Minibinder design against a bacterial DUF5615 domain-containing protein

Target sequence: MEPSVRFYTDEHISHAVAIYLRQRGVDVVTAVDAGLLGAIDEAHLSYAWKHRRVLVTRDSDFLGLNAAGHKHAGIAFVPRAISIGAVLRGLLIIHTVYSAREMRGRVEFVT

Starting minibinder, 83 residues: NERRGLFSILSPREFRRMLEKLERIAEEGLTEEELRDMFRFLKRRVRASGSREIREEYLRFARRVYERFGGEISEEEFERIVR

Computed backbone of the complex, before any changes:
Amino acid sequence: MEPSVRFYTDEHISHAVAIYLRQRGVDVVTAVDAGLLGAIDEAHLSYAWKHRRVLVTRDSDFLGLNAAGHKHAGIAFVPRAISIGAVLRGLLIIHTVYSAREMRGRVEFVT
Amino acid sequence: NERRGLFSILSPREFRRMLEKLERIAEEGLTEEELRDMFRFLKRRVRASGSREIREEYLRFARRVYERFGGEISEEEFERIVR
């Protein structure tokens, strides 16, 4: 069995997302859980990489860090113009279709 | 589109595995909104790949889903979702 995707959400992702995903058996850590509120982008990315978690974010600066060659365990990019339901469904699709290994270094778009 | 430069290239084998997982979820039942979200997700990957093989796999998958789960959706409406 290949390891399942686990998520790390930055502080701009509603806590409701983490609650709902956990209810569905998905392993999620938030920036609050990690003690990283207010941390710079590289700290969030480094934490997610170290802990083998896909970073869930609305912040396009992380797309820039990816383009610059920074290592990461996956980025799930959330567009601002979608409902929380669409965010949840998109993250569940990502969790379903990828293993953690397959998401390493990959950028996916939620929706 | 800017998203094409950000996607990792999927192999046909990786894409088939993704379709297999999604087909199992479709068998459990999808709302119309979930079906649309699934095809939107897939279309973006098919377009980004530029691969005829991946597009052919996608179209075969779409036909199977329609035949099994199309229900009240007209073929014309389903084509708009898939295309």

Every structure and every gain, loss or lack of change described here was computed, not measured.

The first candidate was L10M/R45L. Binder L10, in a loop, grazed target R106, while R45, on helix 2, formed a salt bridge with target E108. The pair was predicted to weaken binding greatly, and no reliable pose emerged. Leucine cannot pair with a carboxylate, which is a plausible cause, although the two mutations were not separated.

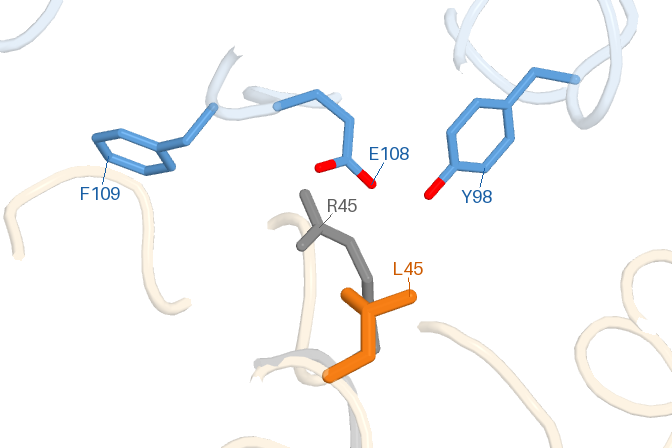
R45L overlaid on the earlier pose near target Y98, E108 and F109, with the old side chain gray, the new one orange and target residues blue. These views use one predicted model apiece and draw its polar contacts as dashes; some don't hold up in repeat predictions, and the text doesn't count them.

K21N changed a helix 1 lysine that lay against target T96 and V97. By the model, this candidate was far less likely to bind, and it could not be placed with confidence. The long hydrocarbon stem of lysine probably covered these residues in a way that short, polar asparagine could not.

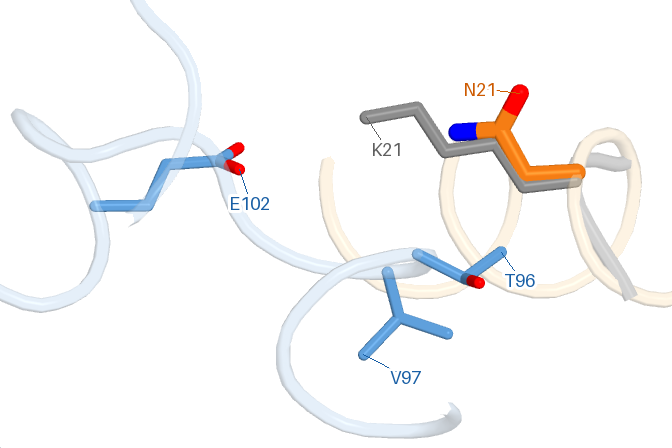
K21N overlaid on the earlier pose, with target T96, V97 and E102.

K21V put valine at the same site over target T96 and V97. The modelled interface deteriorated. V21 touched target L92, I93 and T96 in a shifted pose, and the salt bridge from binder R17 to target E102 was lost. Valine could still make nonpolar contact, but apparently lacked the reach to preserve the original arrangement.

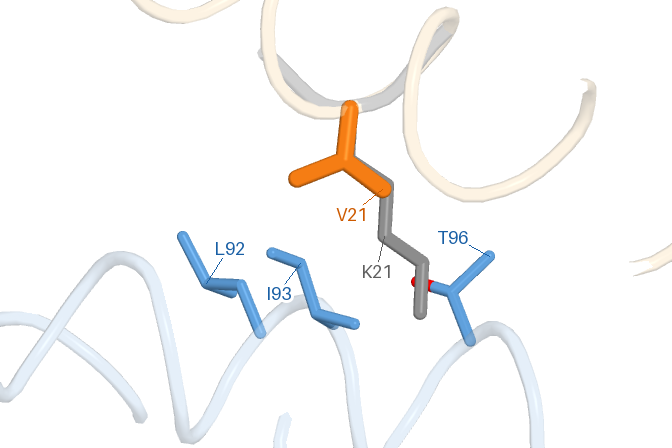
K21V with target L92, I93 and T96, the old binder overlaid on the new pose.

R3L/K21W/F41W altered the binder's contacts with target F109 (R3), T96 and V97 (K21), and I93, V97 and E108 (F41, on helix 2). It was predicted to bind much worse and gave no dependable pose. Tryptophan may have been too bulky at either helical site, but no single mutation could be blamed.

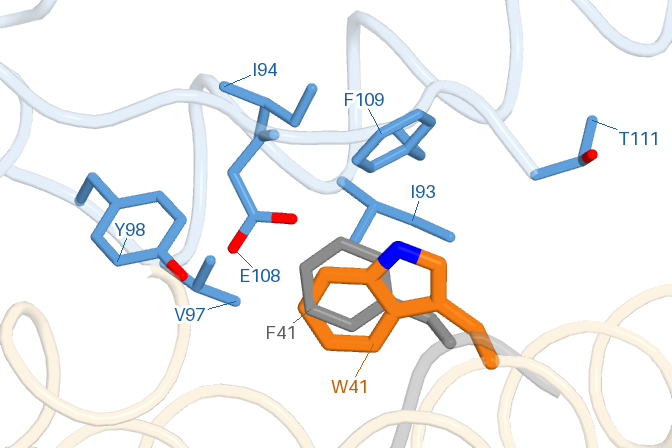
F41W overlaid on the earlier pose, among target residues including I93, V97, Y98 and E108.

L6Y replaced a loop leucine that rested on target L63 and F109. The mutation was predicted to strengthen binding, and this candidate became the current lead. Y6 lay against target L63 and A67, and neighboring binder F7 gained contacts with target L63, F77 and V107, although F41 left V97 and E108. The larger ring may have seated the loop better on this nonpolar surface.

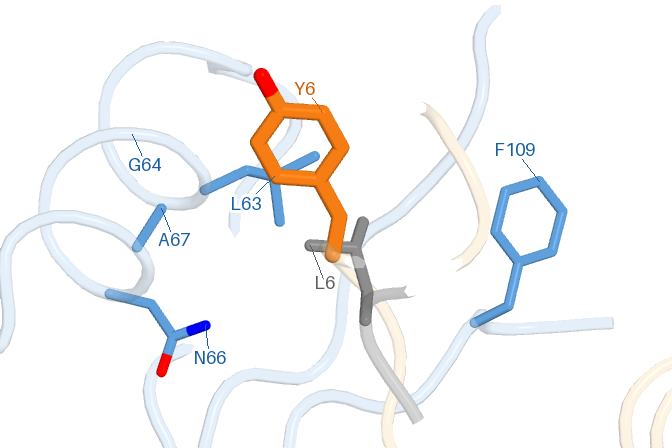
L6Y with target L63, G64, N66, A67 and F109.

R40K/R44F changed two helix 2 arginines. In the current lead, R40 had no lasting target contact and R44 leaned on target F109. The combination was predicted to be harmful. K40 just brushed target T111 and F44 stayed on F109, but binder F7 came away from target L63 and F77. The contacts at the mutated sites offered little explanation.

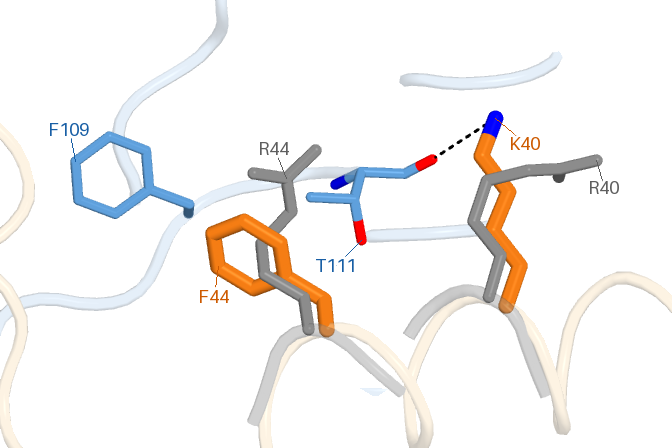
R40K/R44F with target F109 and T111.

In R3Y/E33A/D37S, the binder gave up R3, by then without a stable contact, and two helix 2 acids that formed salt bridges with target R89. The set was predicted to be harmless, and the current lead was retained. Y3 reached target F109, while A33, S37 and binder E34 all lay against R89, with S37 hydrogen bonding to it. These contacts may have offset the lost charge pairs.

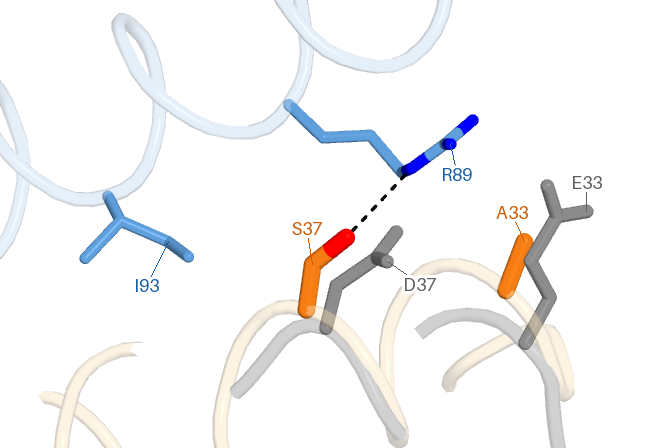
E33A/D37S with target R89 and I93.

R44F was then made alone, replacing the arginine beside target F109. The model rated it less likely to bind. F44 touched target F109 and T111, but binder R45 lost its hydrogen bond to the T111 backbone, and F7 again left target L63 and F77. R40K was therefore not needed for a loss. The ring seemed to fit locally at the expense of contacts elsewhere in this design.

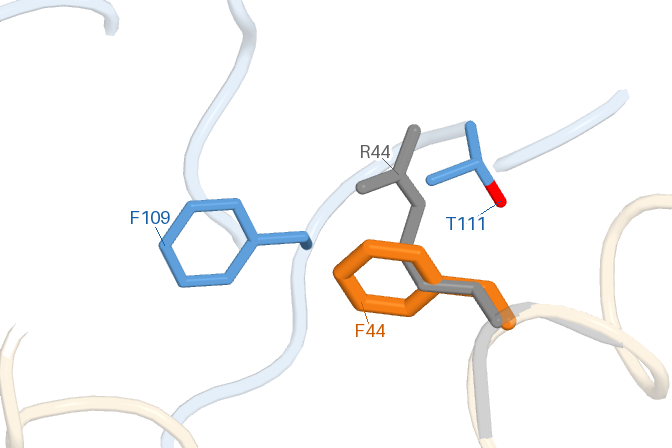
R44F with target F109 and T111.

E33Y/D37T/R44Y exchanged both acidic partners of target R89, along with the arginine on target F109. The modelled interface deteriorated sharply. Y33 hydrogen bonded to R89, T37 lay on target I93, and Y44 found no steady partner. Removing both salt bridges had been tolerated earlier, so the particular replacements, or the lost contact at position 44, were likelier causes.

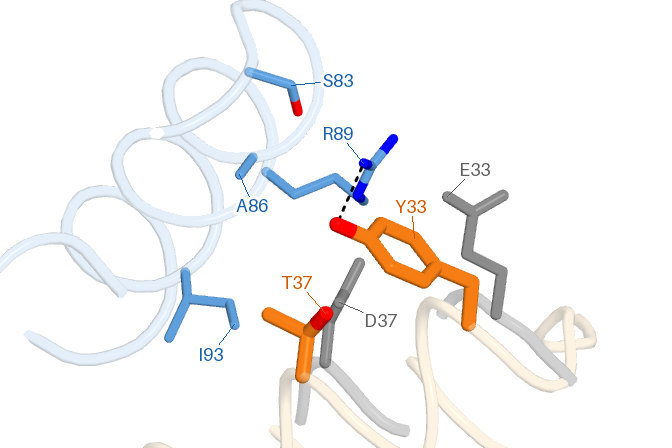
E33Y/D37T with target S83, A86, R89 and I93.

I9P/R45K changed a loop isoleucine that skimmed target R106 and the arginine that paired with target E108 and hydrogen bonded to the backbone of F109 and T111. This candidate was predicted to bind better and took over as the current lead, keeping L6Y. In a shifted pose, K45 held the E108 salt bridge and hydrogen bonded to target Y98, despite the like charge of R106 nearby. Binder F41 regained target V97, while F7 left L63 and F77. P9 made no lasting contact but may have stiffened the loop, so either mutation could have contributed.

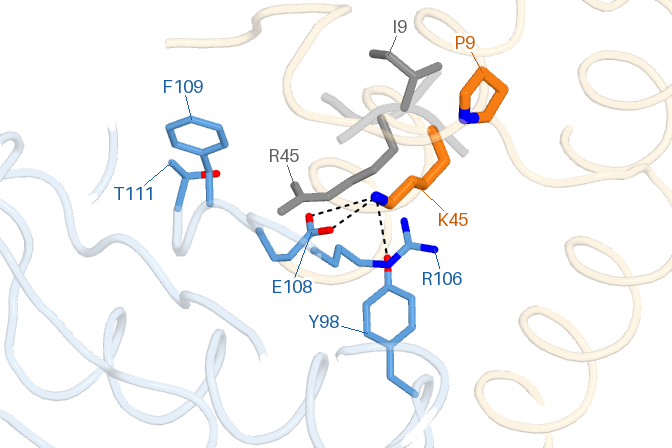
I9P/R45K with target Y98, R106, E108, F109 and T111.

M18W/E34Y/D37W placed aromatics where helix 1 residue M18 covered target V97 and Y98, E34 rested on target R89, and D37 formed a salt bridge with it. The trio was predicted to be very harmful. All three rings found contacts, with W37 spreading across target R89, G90, I93 and T111. However, binder E33 also lost its R89 salt bridge, and F41 left Y98. The added bulk probably displaced better interactions.

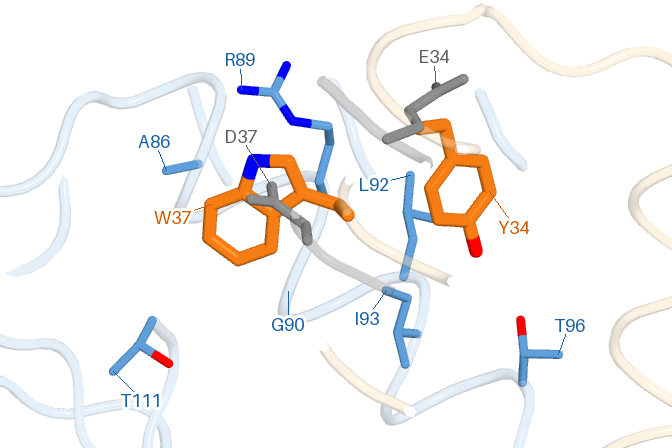
E34Y/D37W among target residues including R89, G90, I93 and T111.

K21G/E33Q removed the lysine that lay on target T96 and V97 and hydrogen bonded to the V97 backbone, and neutralized a partner of target R89. Predicted binding weakened severely, leaving no trustworthy pose. Glycine offers no side chain to pack and tends to destabilize helices. Given the earlier results at position 21, K21G was the stronger suspect.

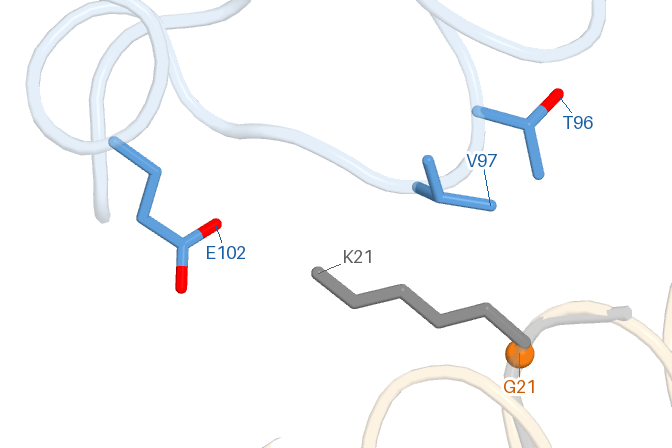
K21G overlaid on the earlier pose, with target T96, V97 and E102.

S8T/F69V involved a loop serine in glancing contact with target R106 and a helix 3 phenylalanine with no steady target contact. Predicted binding was essentially unchanged, and neither mutation was kept. T8 also only grazed R106 and V69 gained no partner, consistent with both sites being peripheral in this design.

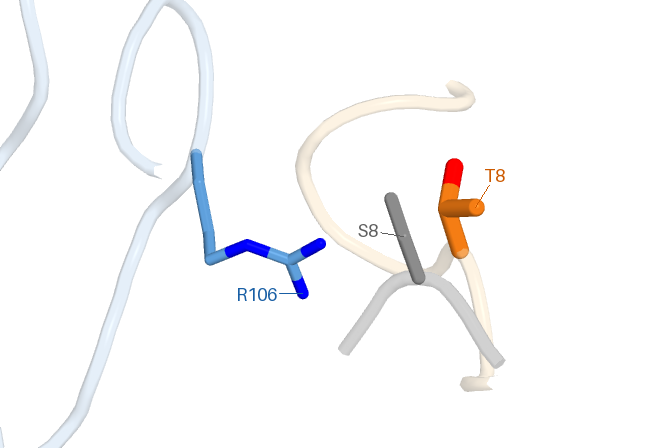
S8T with target R106.

F41E/R44N changed the phenylalanine set against target I93, V97, Y98 and E108, and an arginine that now paired with E108 and hydrogen bonded to target T111 and the F109 backbone. The candidate was much less likely to bind, by the model, and had no credible pose. Glutamate would bring a negative charge onto a largely nonpolar patch beside E108, while asparagine would probably fall short of the arginine's partners.

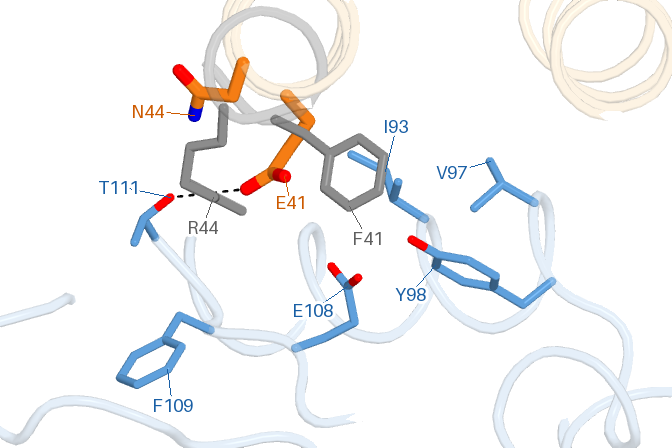
F41E/R44N with target I93, V97, Y98, E108, F109 and T111.

L10V/D37S/M38V altered the leucine at the edge of target R106, the aspartate paired with target R89, and a helix 2 methionine that scarcely reached target I93. The modelled interface improved, and all three mutations joined the current lead. V38 settled against I93, S37 lay on R89 and hydrogen bonded to it, and V10 lightly touched target Y98 and R106. Binder S8 also gained a hydrogen bond to R106. Smaller side chains may have allowed a closer fit, though their separate effects were unknown.

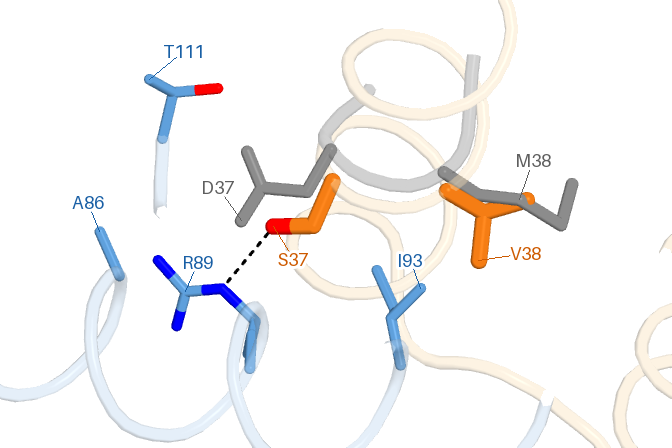
D37S/M38V with target A86, R89, I93 and T111.

R3Y/M18I replaced an arginine with no persistent contact and the methionine over target V97 and Y98. The pair was predicted to be neutral and was not carried forward. Y3 lay against target F77 and F109, while I18 kept V97 but lost Y98. Gains and losses may have cancelled.

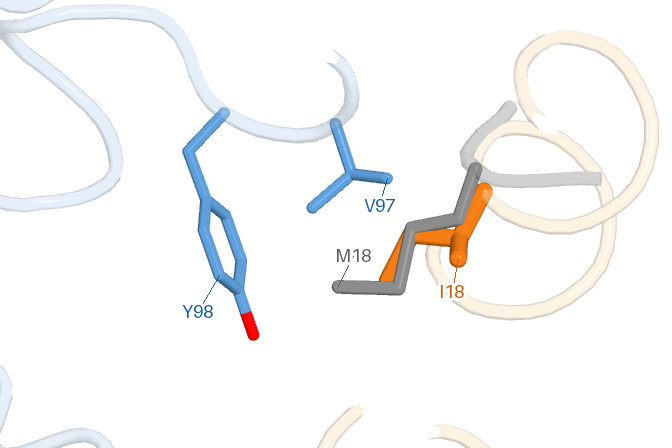
M18I with target V97 and Y98.

S8E/M18T/K21H changed the serine hydrogen bonded to target R106 and two helix 1 residues that together covered target T96, V97 and Y98. It was predicted to bind far worse. The binder took a different pose, with T18 and H21 on T96, and E8 paired with target R101 but close to the like charge of target E2. Losing the long side chains over V97 may have unseated helix 1.

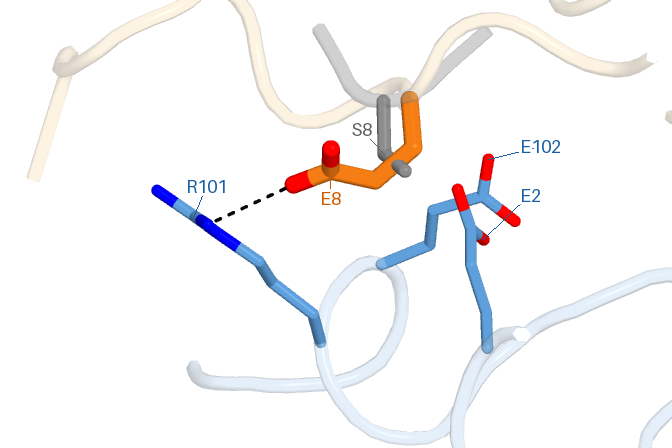
S8E with target E2, R101 and E102, the old binder overlaid on the new pose.

L22I/K45E altered a helix 1 leucine on target V97 and reversed the charge of the lysine that engaged target Y98 and E108. A large loss of binding was predicted. The binder adopted another pose, with I22 on target F109 and E45 against target P79 and R80, hydrogen bonding to the R80 and A81 backbone. Repulsion from E108 was a likely cause, though L22I was not tested alone.

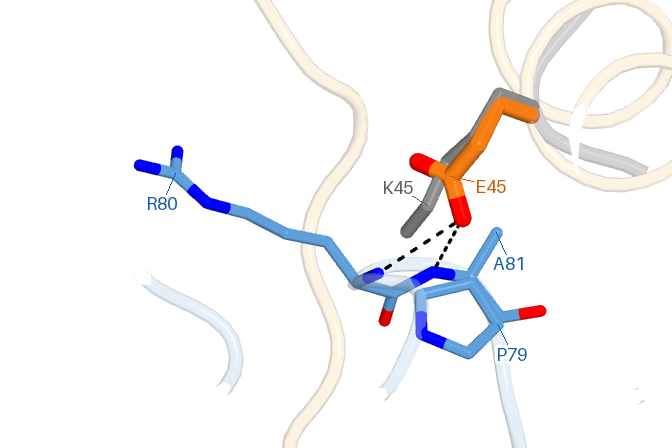
K45E with target P79, R80 and A81, the old binder overlaid on the new pose.

R3Y/R44F combined a change at the unengaged R3 with replacement of R44, which lay on target F109 and hydrogen bonded to its backbone and to target T111. The model found binding about equally likely, so the current lead stood. Y3 brushed F109 and F44 rested on T111. R44F had been predicted to be harmful earlier, so either the intervening mutations or Y3 may have softened its cost.

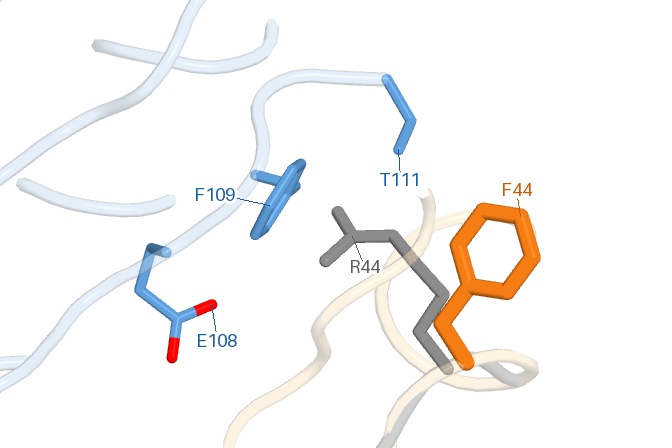
R44F with target E108, F109 and T111.

The best design overall carried L6Y/I9P/L10V/D37S/M38V/R45K. It had a confidently modelled interface and was predicted to bind far better than the starting design.

Final sequence: NERRGYFSPVSPREFRRMLEKLERIAEEGLTEEELRSVFRFLKRKVRASGSREIREEYLRFARRVYERFGGEISEEEFERIVR

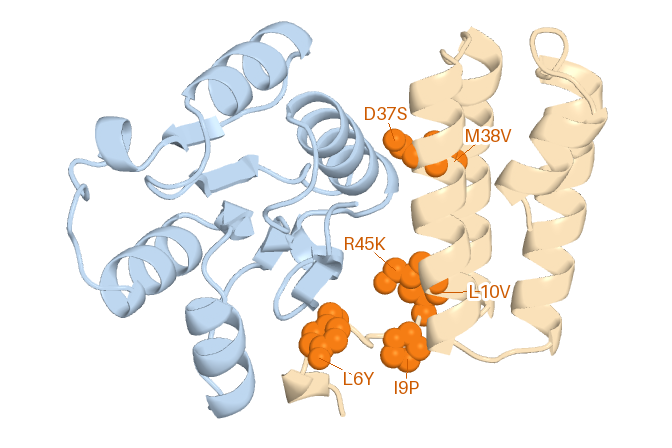
The final complex, with the target pale blue, the binder pale orange and side chains that differ from the start as orange spheres.

The predictions favor a binder that covers the target's T96, V97, Y98 and I93 with well-fitted hydrocarbon. Binder M18, K21, L22 and I25 did this from helix 1, and V38 and F41 from helix 2. Position 21 appears to need the reach of lysine, since every candidate that replaced it fared worse. Position 41 is best left as phenylalanine, while position 18 accepted isoleucine alongside R3Y.

Around that patch, the predictions favor a positive side chain at binder position 45 facing target E108, with lysine also reaching Y98. Binder R17 paired with target E102, S8 hydrogen bonded to R106, and R40 and R44 hydrogen bonded to the target's end at F109 and T111. Arginine is the safer choice at 44, where the cost of phenylalanine depended on context. Target R89 was well served by binder E33 and a small, polar S37, and did not appear to require salt bridges. Tyrosine at binder position 6 was predicted to be helpful when introduced, although it was not among the final design's main contacts.

The predictions argue against shortening K21, putting acids at binder positions 41 or 45, and crowding the helical contact faces with tryptophan or tyrosine. Most of those warnings rest on combined mutations, with only the one about K21 supported by single changes.